Interviewer: The target is a cytochrome b5 heme-binding domain-containing protein, with this sequence: MPDSIVITDDPISLGSNSSKDDEEPVLEGKFTPKTLYKFNGFDTEKIYIGVKGKVYDVSKGRNFYGPSGPYSNFAGHDASRGLALNSFDLECVRSFDEPLDPLDDLTREQQASLDGWEEMFKEKYPCIGTLVNEDDL

The starting antibody Fv is: VH: QVQLQESGPGLVKPSQTLSLTCSFSGFSLSASNAAVGWIRQPSGKGLEWLAHIFFNDVKYYNPSLKSRLTISKDTSKNQVSLKITSVTAADTAVYFCARVFFMDNIFESWGQGTLVTVSS VL: DIQMTQSTSSLSASVGDRVTITCRASQSDVVILNWYQQKPGKAVKLLIYWTKRLQSGVPSRFSGSGSGTDYTLTISSLQQEDFATYFCQQDNSNPVTFGQGTKLEIK

Folding the sequences together gives this model.
Amino acid sequence: MPDSIVITDDPISLGSNSSKDDEEPVLEGKFTPKTLYKFNGFDTEKIYIGVKGKVYDVSKGRNFYGPSGPYSNFAGHDASRGLALNSFDLECVRSFDEPLDPLDDLTREQQASLDGWEEMFKEKYPCIGTLVNEDDL
Amino acid sequence: QVQLQESGPGLVKPSQTLSLTCSFSGFSLSASNAAVGWIRQPSGKGLEWLAHIFFNDVKYYNPSLKSRLTISKDTSKNQVSLKITSVTAADTAVYFCARVFFMDNIFESWGQGTLVTVSS
Amino acid sequence: DIQMTQSTSSLSASVGDRVTITCRASQSDVVILNWYQQKPGKAVKLLIYWTKRLQSGVPSRFSGSGSGTDYTLTISSLQQEDFATYFCQQDNSNPVTFGQGTKLEIK
């Protein structure tokens, strides 16, 4: 059985105890914005990022995505818009209580940028699931 | 075209502060996809990473040198500066600045380097 | 810290030879490894990133491979302009570290 992370409502008091890979995100590796949010390297040790509807374990990239990293805004979020725009502005990242960004306004150049980033994430980091809206579970 | 050029004092006396400037064109540190790093090479030796600075002013330093290093940027001038305090002969090297690839530690484009000699 | 070791400091070869330069990481974690070429008096040039991806403008005779702790740069048919020093660099953790270099010299 593959080790999927199923997301639960873990208490913050566990601190940075995500050195273990056994938090269960959702059945069959599906994440929502709310279940993804906790994997930000602060609430849990694991760091997950959404890219084009897939979830990647970027924990080995902690220098970039960890709480003190230059790209920490993406940690625990769908990074697709930020990657398409090459921007880390907070407006590129939706709150965990909002629906996923449909990305239906990207230009051809922005889509090409996002596609290039997806290719790099596939090469560098494990894909551990998909990112969906809660209504699509 | 991305271009980077280092400038420095050439000669510095021991115990003084070494100041280096990287001037670049073809990208801006105000863009959220940019970072600049410093690397040095003592004569006949390998490459040693010193520091990175990112567009959002996040800074990483080589831990072996951290107490002596200060990296800073001037976004309006397209410049990054590195200072190394209390220099010794061991700091004699060619100093390079390089553009760091977005979201990775890949040194995508390098300057030609500037030699700094620490000598009495 | 992850230490990168290039056990061969100097390697002699002739034009047309197939050349392999090796790099070993001190840890078996998945390490994203980059390769650079340095010639005297010139800017350092990125050749390979992410272990096997060829940088734009780099000839196809260059290739990279490896996983775990062992990585290689291969030049399939050495050209006159390829005589240089080659460095590996790990991309995985701070501090960023380089191998000590392998100087490729004309035989």

Designer: Every structure and binding outcome discussed here is a computational prediction, not a measurement.

Interviewer: With each chain numbered sequentially, L: for light and H: for heavy, how would you categorise V to S at position L:30: affinity-enhancing, affinity-reducing or affinity-neutral?

Designer: Affinity-neutral, by prediction. L:V30 in CDR-L1 makes no lasting target contact, and serine only grazes target K60. Elsewhere, H:N33 loses its packing against target N86. The starting design remains the current lead.

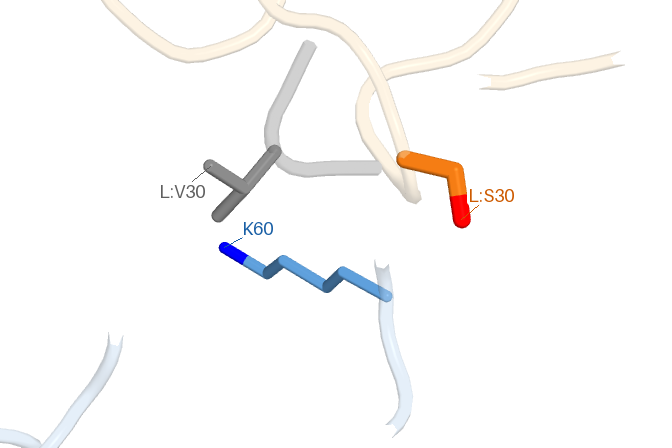
V to S at position L:30 near target K60, with the old side chain gray, the new one orange and target residues blue. Here and below, any dashes link polar atoms that lie close in one sampled model; the text goes by what most predictions agree on, which may be fewer bonds.

Interviewer: If the current lead acquires N to S at position H:33, which way would binding move?

Designer: Probably nowhere; predicted binding stays flat. This CDR-H1 asparagine rests against target N86, while the shorter serine just brushes N86 and F88. That packing seems to contribute little, and the lead is unchanged.

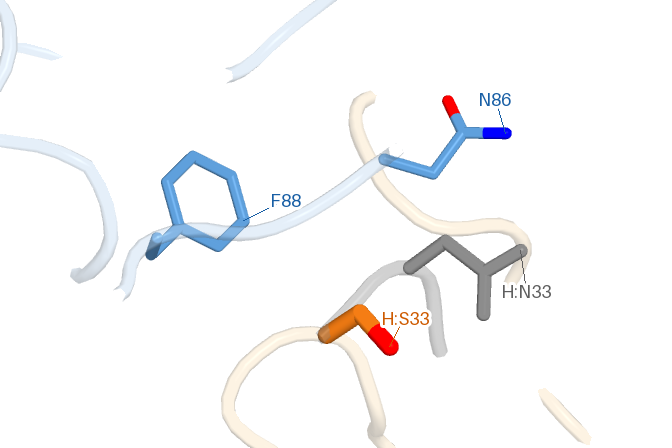
N to S at position H:33, with target N86 and F88.

Interviewer: Does the variant with N to P at position L:94 gain or lose affinity?

Designer: Neither; predicted affinity is about the same, so asparagine stays. Proline in CDR-L3 packs against target N63, which asparagine hardly reaches. However, the pose shifts, separating H:N33 from target N86 and H:F55 from target Y71. The gain and losses may cancel.

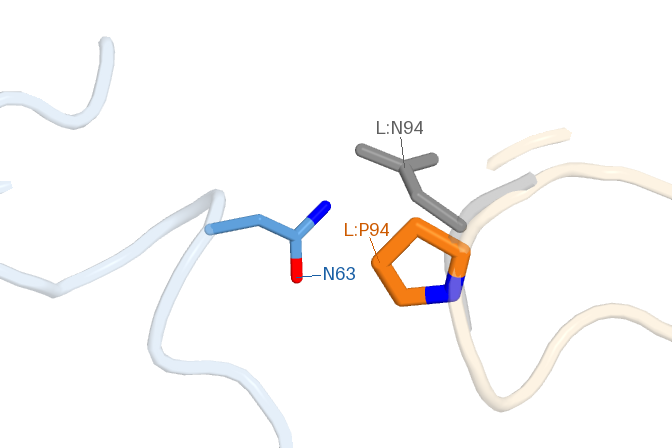
N to P at position L:94, with target N63.

Interviewer: How would you categorise F to Y at position H:102?

Designer: As affinity-neutral in the model. Either ring in CDR-H3 lies against target Y71, F88 and W117. Tyrosine also contacts target N86 and hydrogen bonds to it, but that bond may only repay the cost of taking water away from the hydroxyl. The lead keeps phenylalanine.

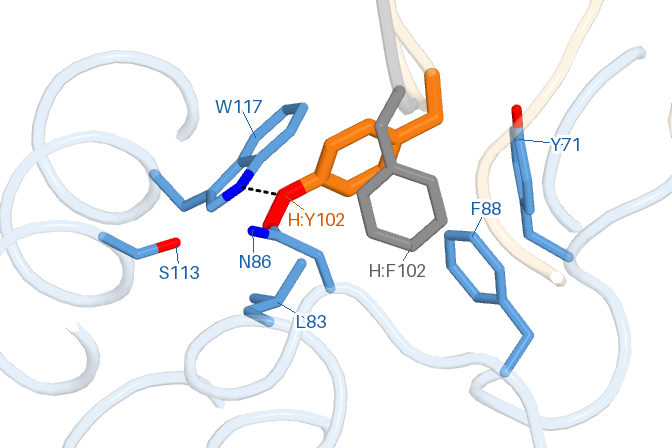
F to Y at position H:102, with target residues including Y71, N86, F88 and W117.

Interviewer: Suppose the lead takes V to A at position H:58. Where does binding go?

Designer: It is expected to stay level, and valine is retained. Both side chains in CDR-H2 touch target P70, so a methyl group appears sufficient here. H:F55 loses contact with target Y71 at no evident cost.

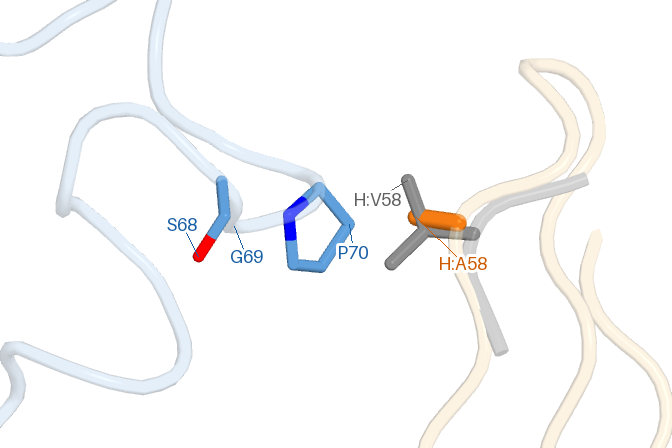
V to A at position H:58, with target S68, G69 and P70.

Interviewer: Does F to I at position H:54 gain or lose affinity against the current lead?

Designer: It loses a great deal of predicted affinity and is set aside. This CDR-H2 phenylalanine nestles against target F64, P70 and Y71. With isoleucine, the binder cannot be placed reliably, so I cannot describe new contacts. My inference is that this cluster of rings needs a flat aromatic partner.

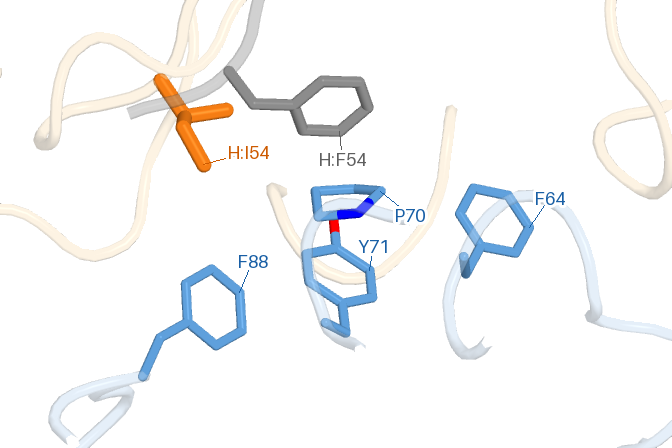
F to I at position H:54, with target F64, P70, Y71 and F88.

Interviewer: Which category fits a variant combining Y to Q at position H:60 with M to A at position H:103?

Designer: Affinity-enhancing, as computed, and it becomes the current lead. H:Q60 in CDR-H2 keeps the hydrogen bond to the backbone of target N63 but gives up tyrosine's packing there. In CDR-H3, H:M103 contacts target Y65, Y71, F74, L83, F88 and W117. Alanine reaches only Y71 and W117, while its backbone still hydrogen bonds to Y71. H:N33 also loses its packing on target N86, as does H:F102 on target F88.

These losses do not explain the improvement. The smaller side chains might relieve crowding, but neither substitution can be credited alone.

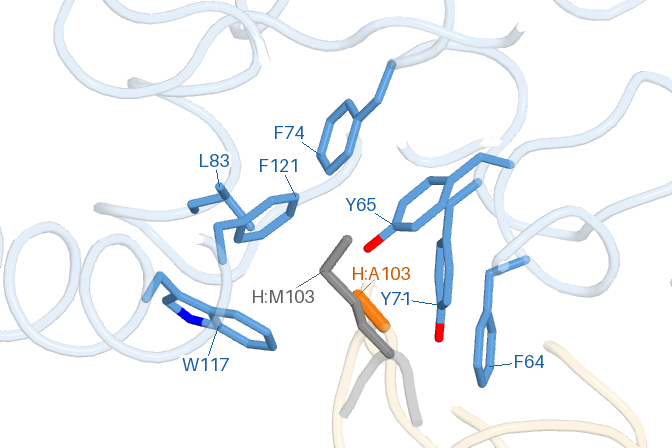
M to A at position H:103, with target residues including Y65, Y71, F74, L83 and W117.

Interviewer: If this lead acquires F to L at position H:54, which way would binding move?

Designer: Sharply downward, the prediction says, so phenylalanine stays. Its ring sits against target P70 and Y71 in this lead, whereas the leucine variant has no dependable bound arrangement. Leucine lacks isoleucine's branching next to the backbone yet fares similarly, which points to the missing ring as the shared problem.

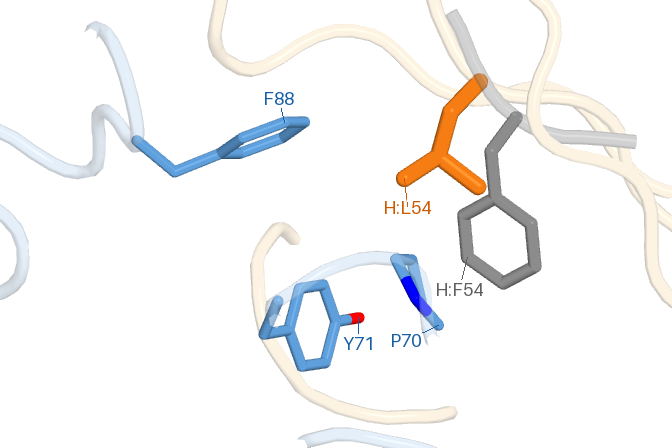
F to L at position H:54, with target P70, Y71 and F88.

Interviewer: Does A to Y at position H:103 gain or lose affinity?

Designer: It suffers a large predicted loss, and alanine is kept. Tyrosine still touches target W117, but both the packing and the backbone hydrogen bond with target Y71 disappear. The binder shifts, and L:R53 gains a salt bridge to target E123. Flexible methionine and small alanine both preserve the Y71 bond, so a bulky, rigid ring probably pushes the loop out of place.

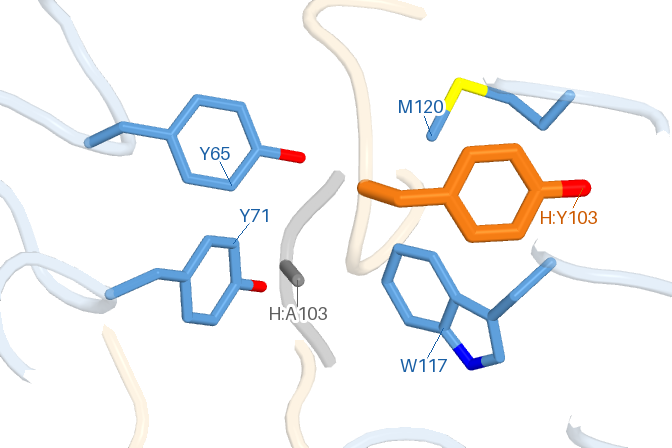
A to Y at position H:103, with target Y65, Y71, W117 and M120.

Interviewer: How would you classify D to K at position L:91?

Designer: Strongly affinity-reducing, by prediction, so aspartate remains. This CDR-L3 residue forms a salt bridge with target K124 in the starting design, though it only skims K124 in the current lead. Lysine yields no trustworthy model of the complex. Repulsion between neighbouring positive charges is a plausible cause, as is the longer side chain.

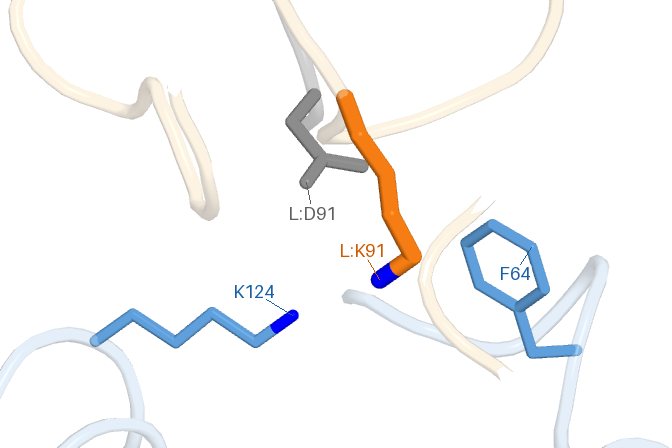
D to K at position L:91, with target F64 and K124.

Interviewer: Where would binding move with N to E at position L:94?

Designer: Upward, according to the model, and this variant becomes the current lead. In the preceding lead, asparagine packs against target N63 and hydrogen bonds to it. Glutamate does the same, so the contacts leave the gain unexplained. Its reach or charge might make a better hydrogen bond, something proline's side chain cannot offer.

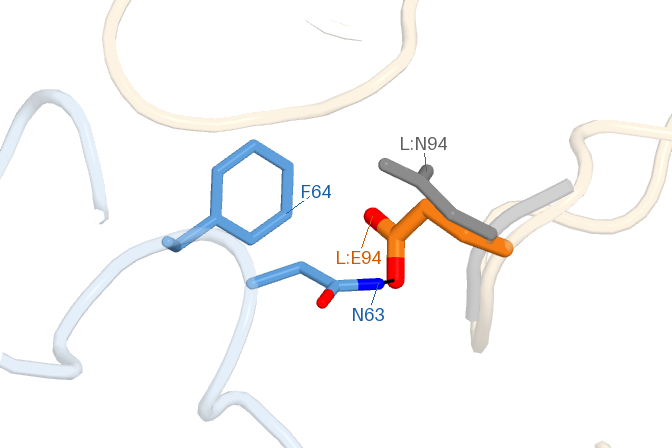
N to E at position L:94, with target N63 and F64.

Interviewer: Is affinity gained or lost with L to V at position L:33?

Designer: Neither; computed affinity is essentially conserved. This CDR-L1 position has no consistent contact with the target in either form, and the smaller hydrophobic residue appears tolerated. The lead keeps leucine.

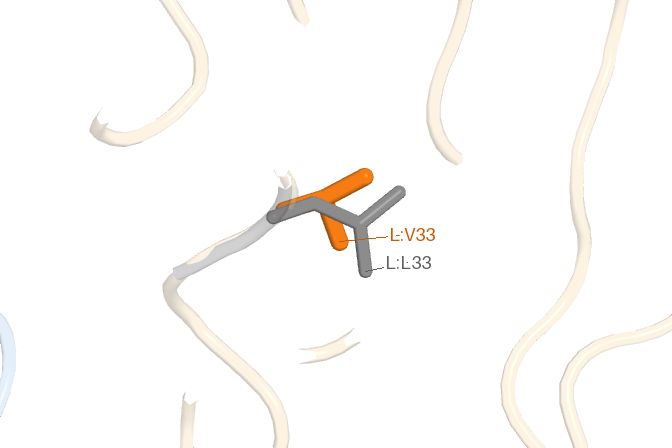
L to V at position L:33, with no target residue close enough to draw.

Interviewer: What category does D to T at position H:104 fall into?

Designer: Affinity-enhancing in the prediction, so it joins the current lead. This CDR-H3 position trades aspartate's salt bridge with target K124 for threonine's packing against target W117. The backbone of L:N92 now hydrogen bonds to K124, H:F101 moves from target W117 to N86, and H:N105 leaves target F64.

Threonine's methyl group may suit the tryptophan surface, and a neutral side chain is generally cheaper to bury than a charged one. With K124 finding another partner, this salt bridge seems dispensable.

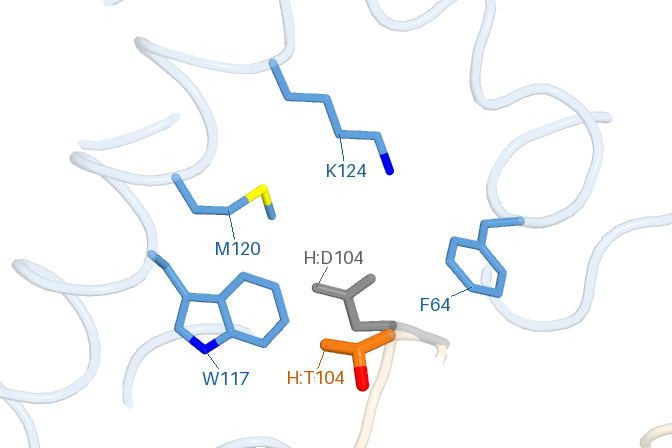
D to T at position H:104, with target F64, W117, M120 and K124.

Interviewer: If the lead acquires F to G at position H:55, which direction would binding take?

Designer: Downward, as modelled, so phenylalanine is retained. Its ring in CDR-H2 leans on target F88, while glycine makes no stable contact. The pose moves and H:N56 meets F88 instead, but H:S32 loses its hydrogen bonds to the backbone of target F88 and D89, and H:F54 parts from target F64. The ring probably helps hold its neighbours in position, and glycine may also loosen the loop.

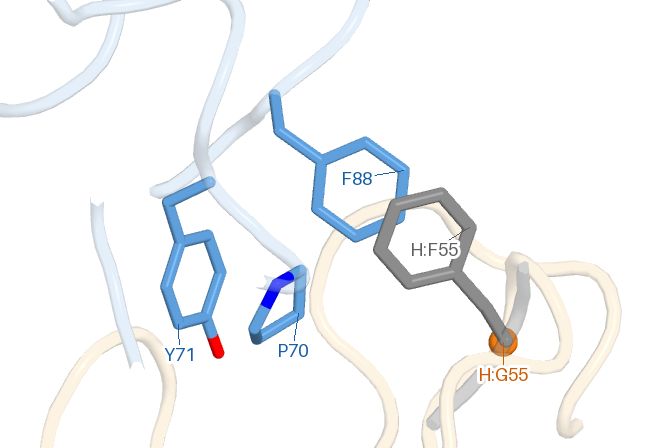
F to G at position H:55, with target P70, Y71 and F88.

Interviewer: Which design ranks highest overall?

Designer: The one carrying Y to Q at position H:60, M to A at position H:103, N to E at position L:94 and D to T at position H:104. It is predicted to bind far better than the start, with a confidently modelled interface. Its sequence is: VH: QVQLQESGPGLVKPSQTLSLTCSFSGFSLSASNAAVGWIRQPSGKGLEWLAHIFFNDVKQYNPSLKSRLTISKDTSKNQVSLKITSVTAADTAVYFCARVFFATNIFESWGQGTLVTVSS VL: DIQMTQSTSSLSASVGDRVTITCRASQSDVVILNWYQQKPGKAVKLLIYWTKRLQSGVPSRFSGSGSGTDYTLTISSLQQEDFATYFCQQDNSEPVTFGQGTKLEIK

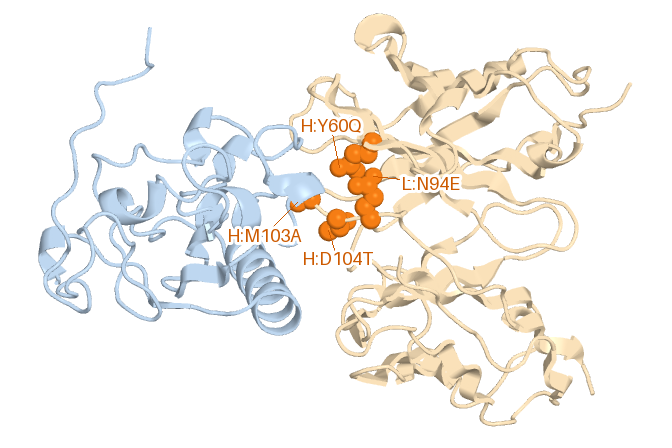
The whole final complex, with the target pale blue, the binder pale orange and side chains that differ from the start as orange spheres.

Interviewer: What does this target want from a binder?

Designer: The predictions favor aromatic side chains against its ring-rich surface: H:F54 on target F64, P70 and Y71, H:F55 on target F88, and phenylalanine or tyrosine at H:102 among target Y71, F88 and W117. Beside W117 they favor compact, neutral residues: threonine at H:104, and alanine at H:103 with its backbone bonded to Y71, although alanine's advantage over methionine is seen only together with H:Q60.

Around that core, the favored design uses polar contacts. H:Q60 bonds to the backbone of target N63, glutamate is preferred at nearby L:94, and H:S32 bonds to the target loop from S87 to D89. Along the target helix, L:W50 and L:I32 cover M120, L:K52 and L:R53 pair with E119, and the backbones of L:D91 and L:N92 hold K124.

The predictions argue against aliphatic replacements at H:54, glycine at H:55, a bulky ring at H:103 and lysine at L:91. They also suggest judging a substitution by the fit of the whole interface, since an added hydrogen bond can bring no benefit and a design can improve while losing a salt bridge.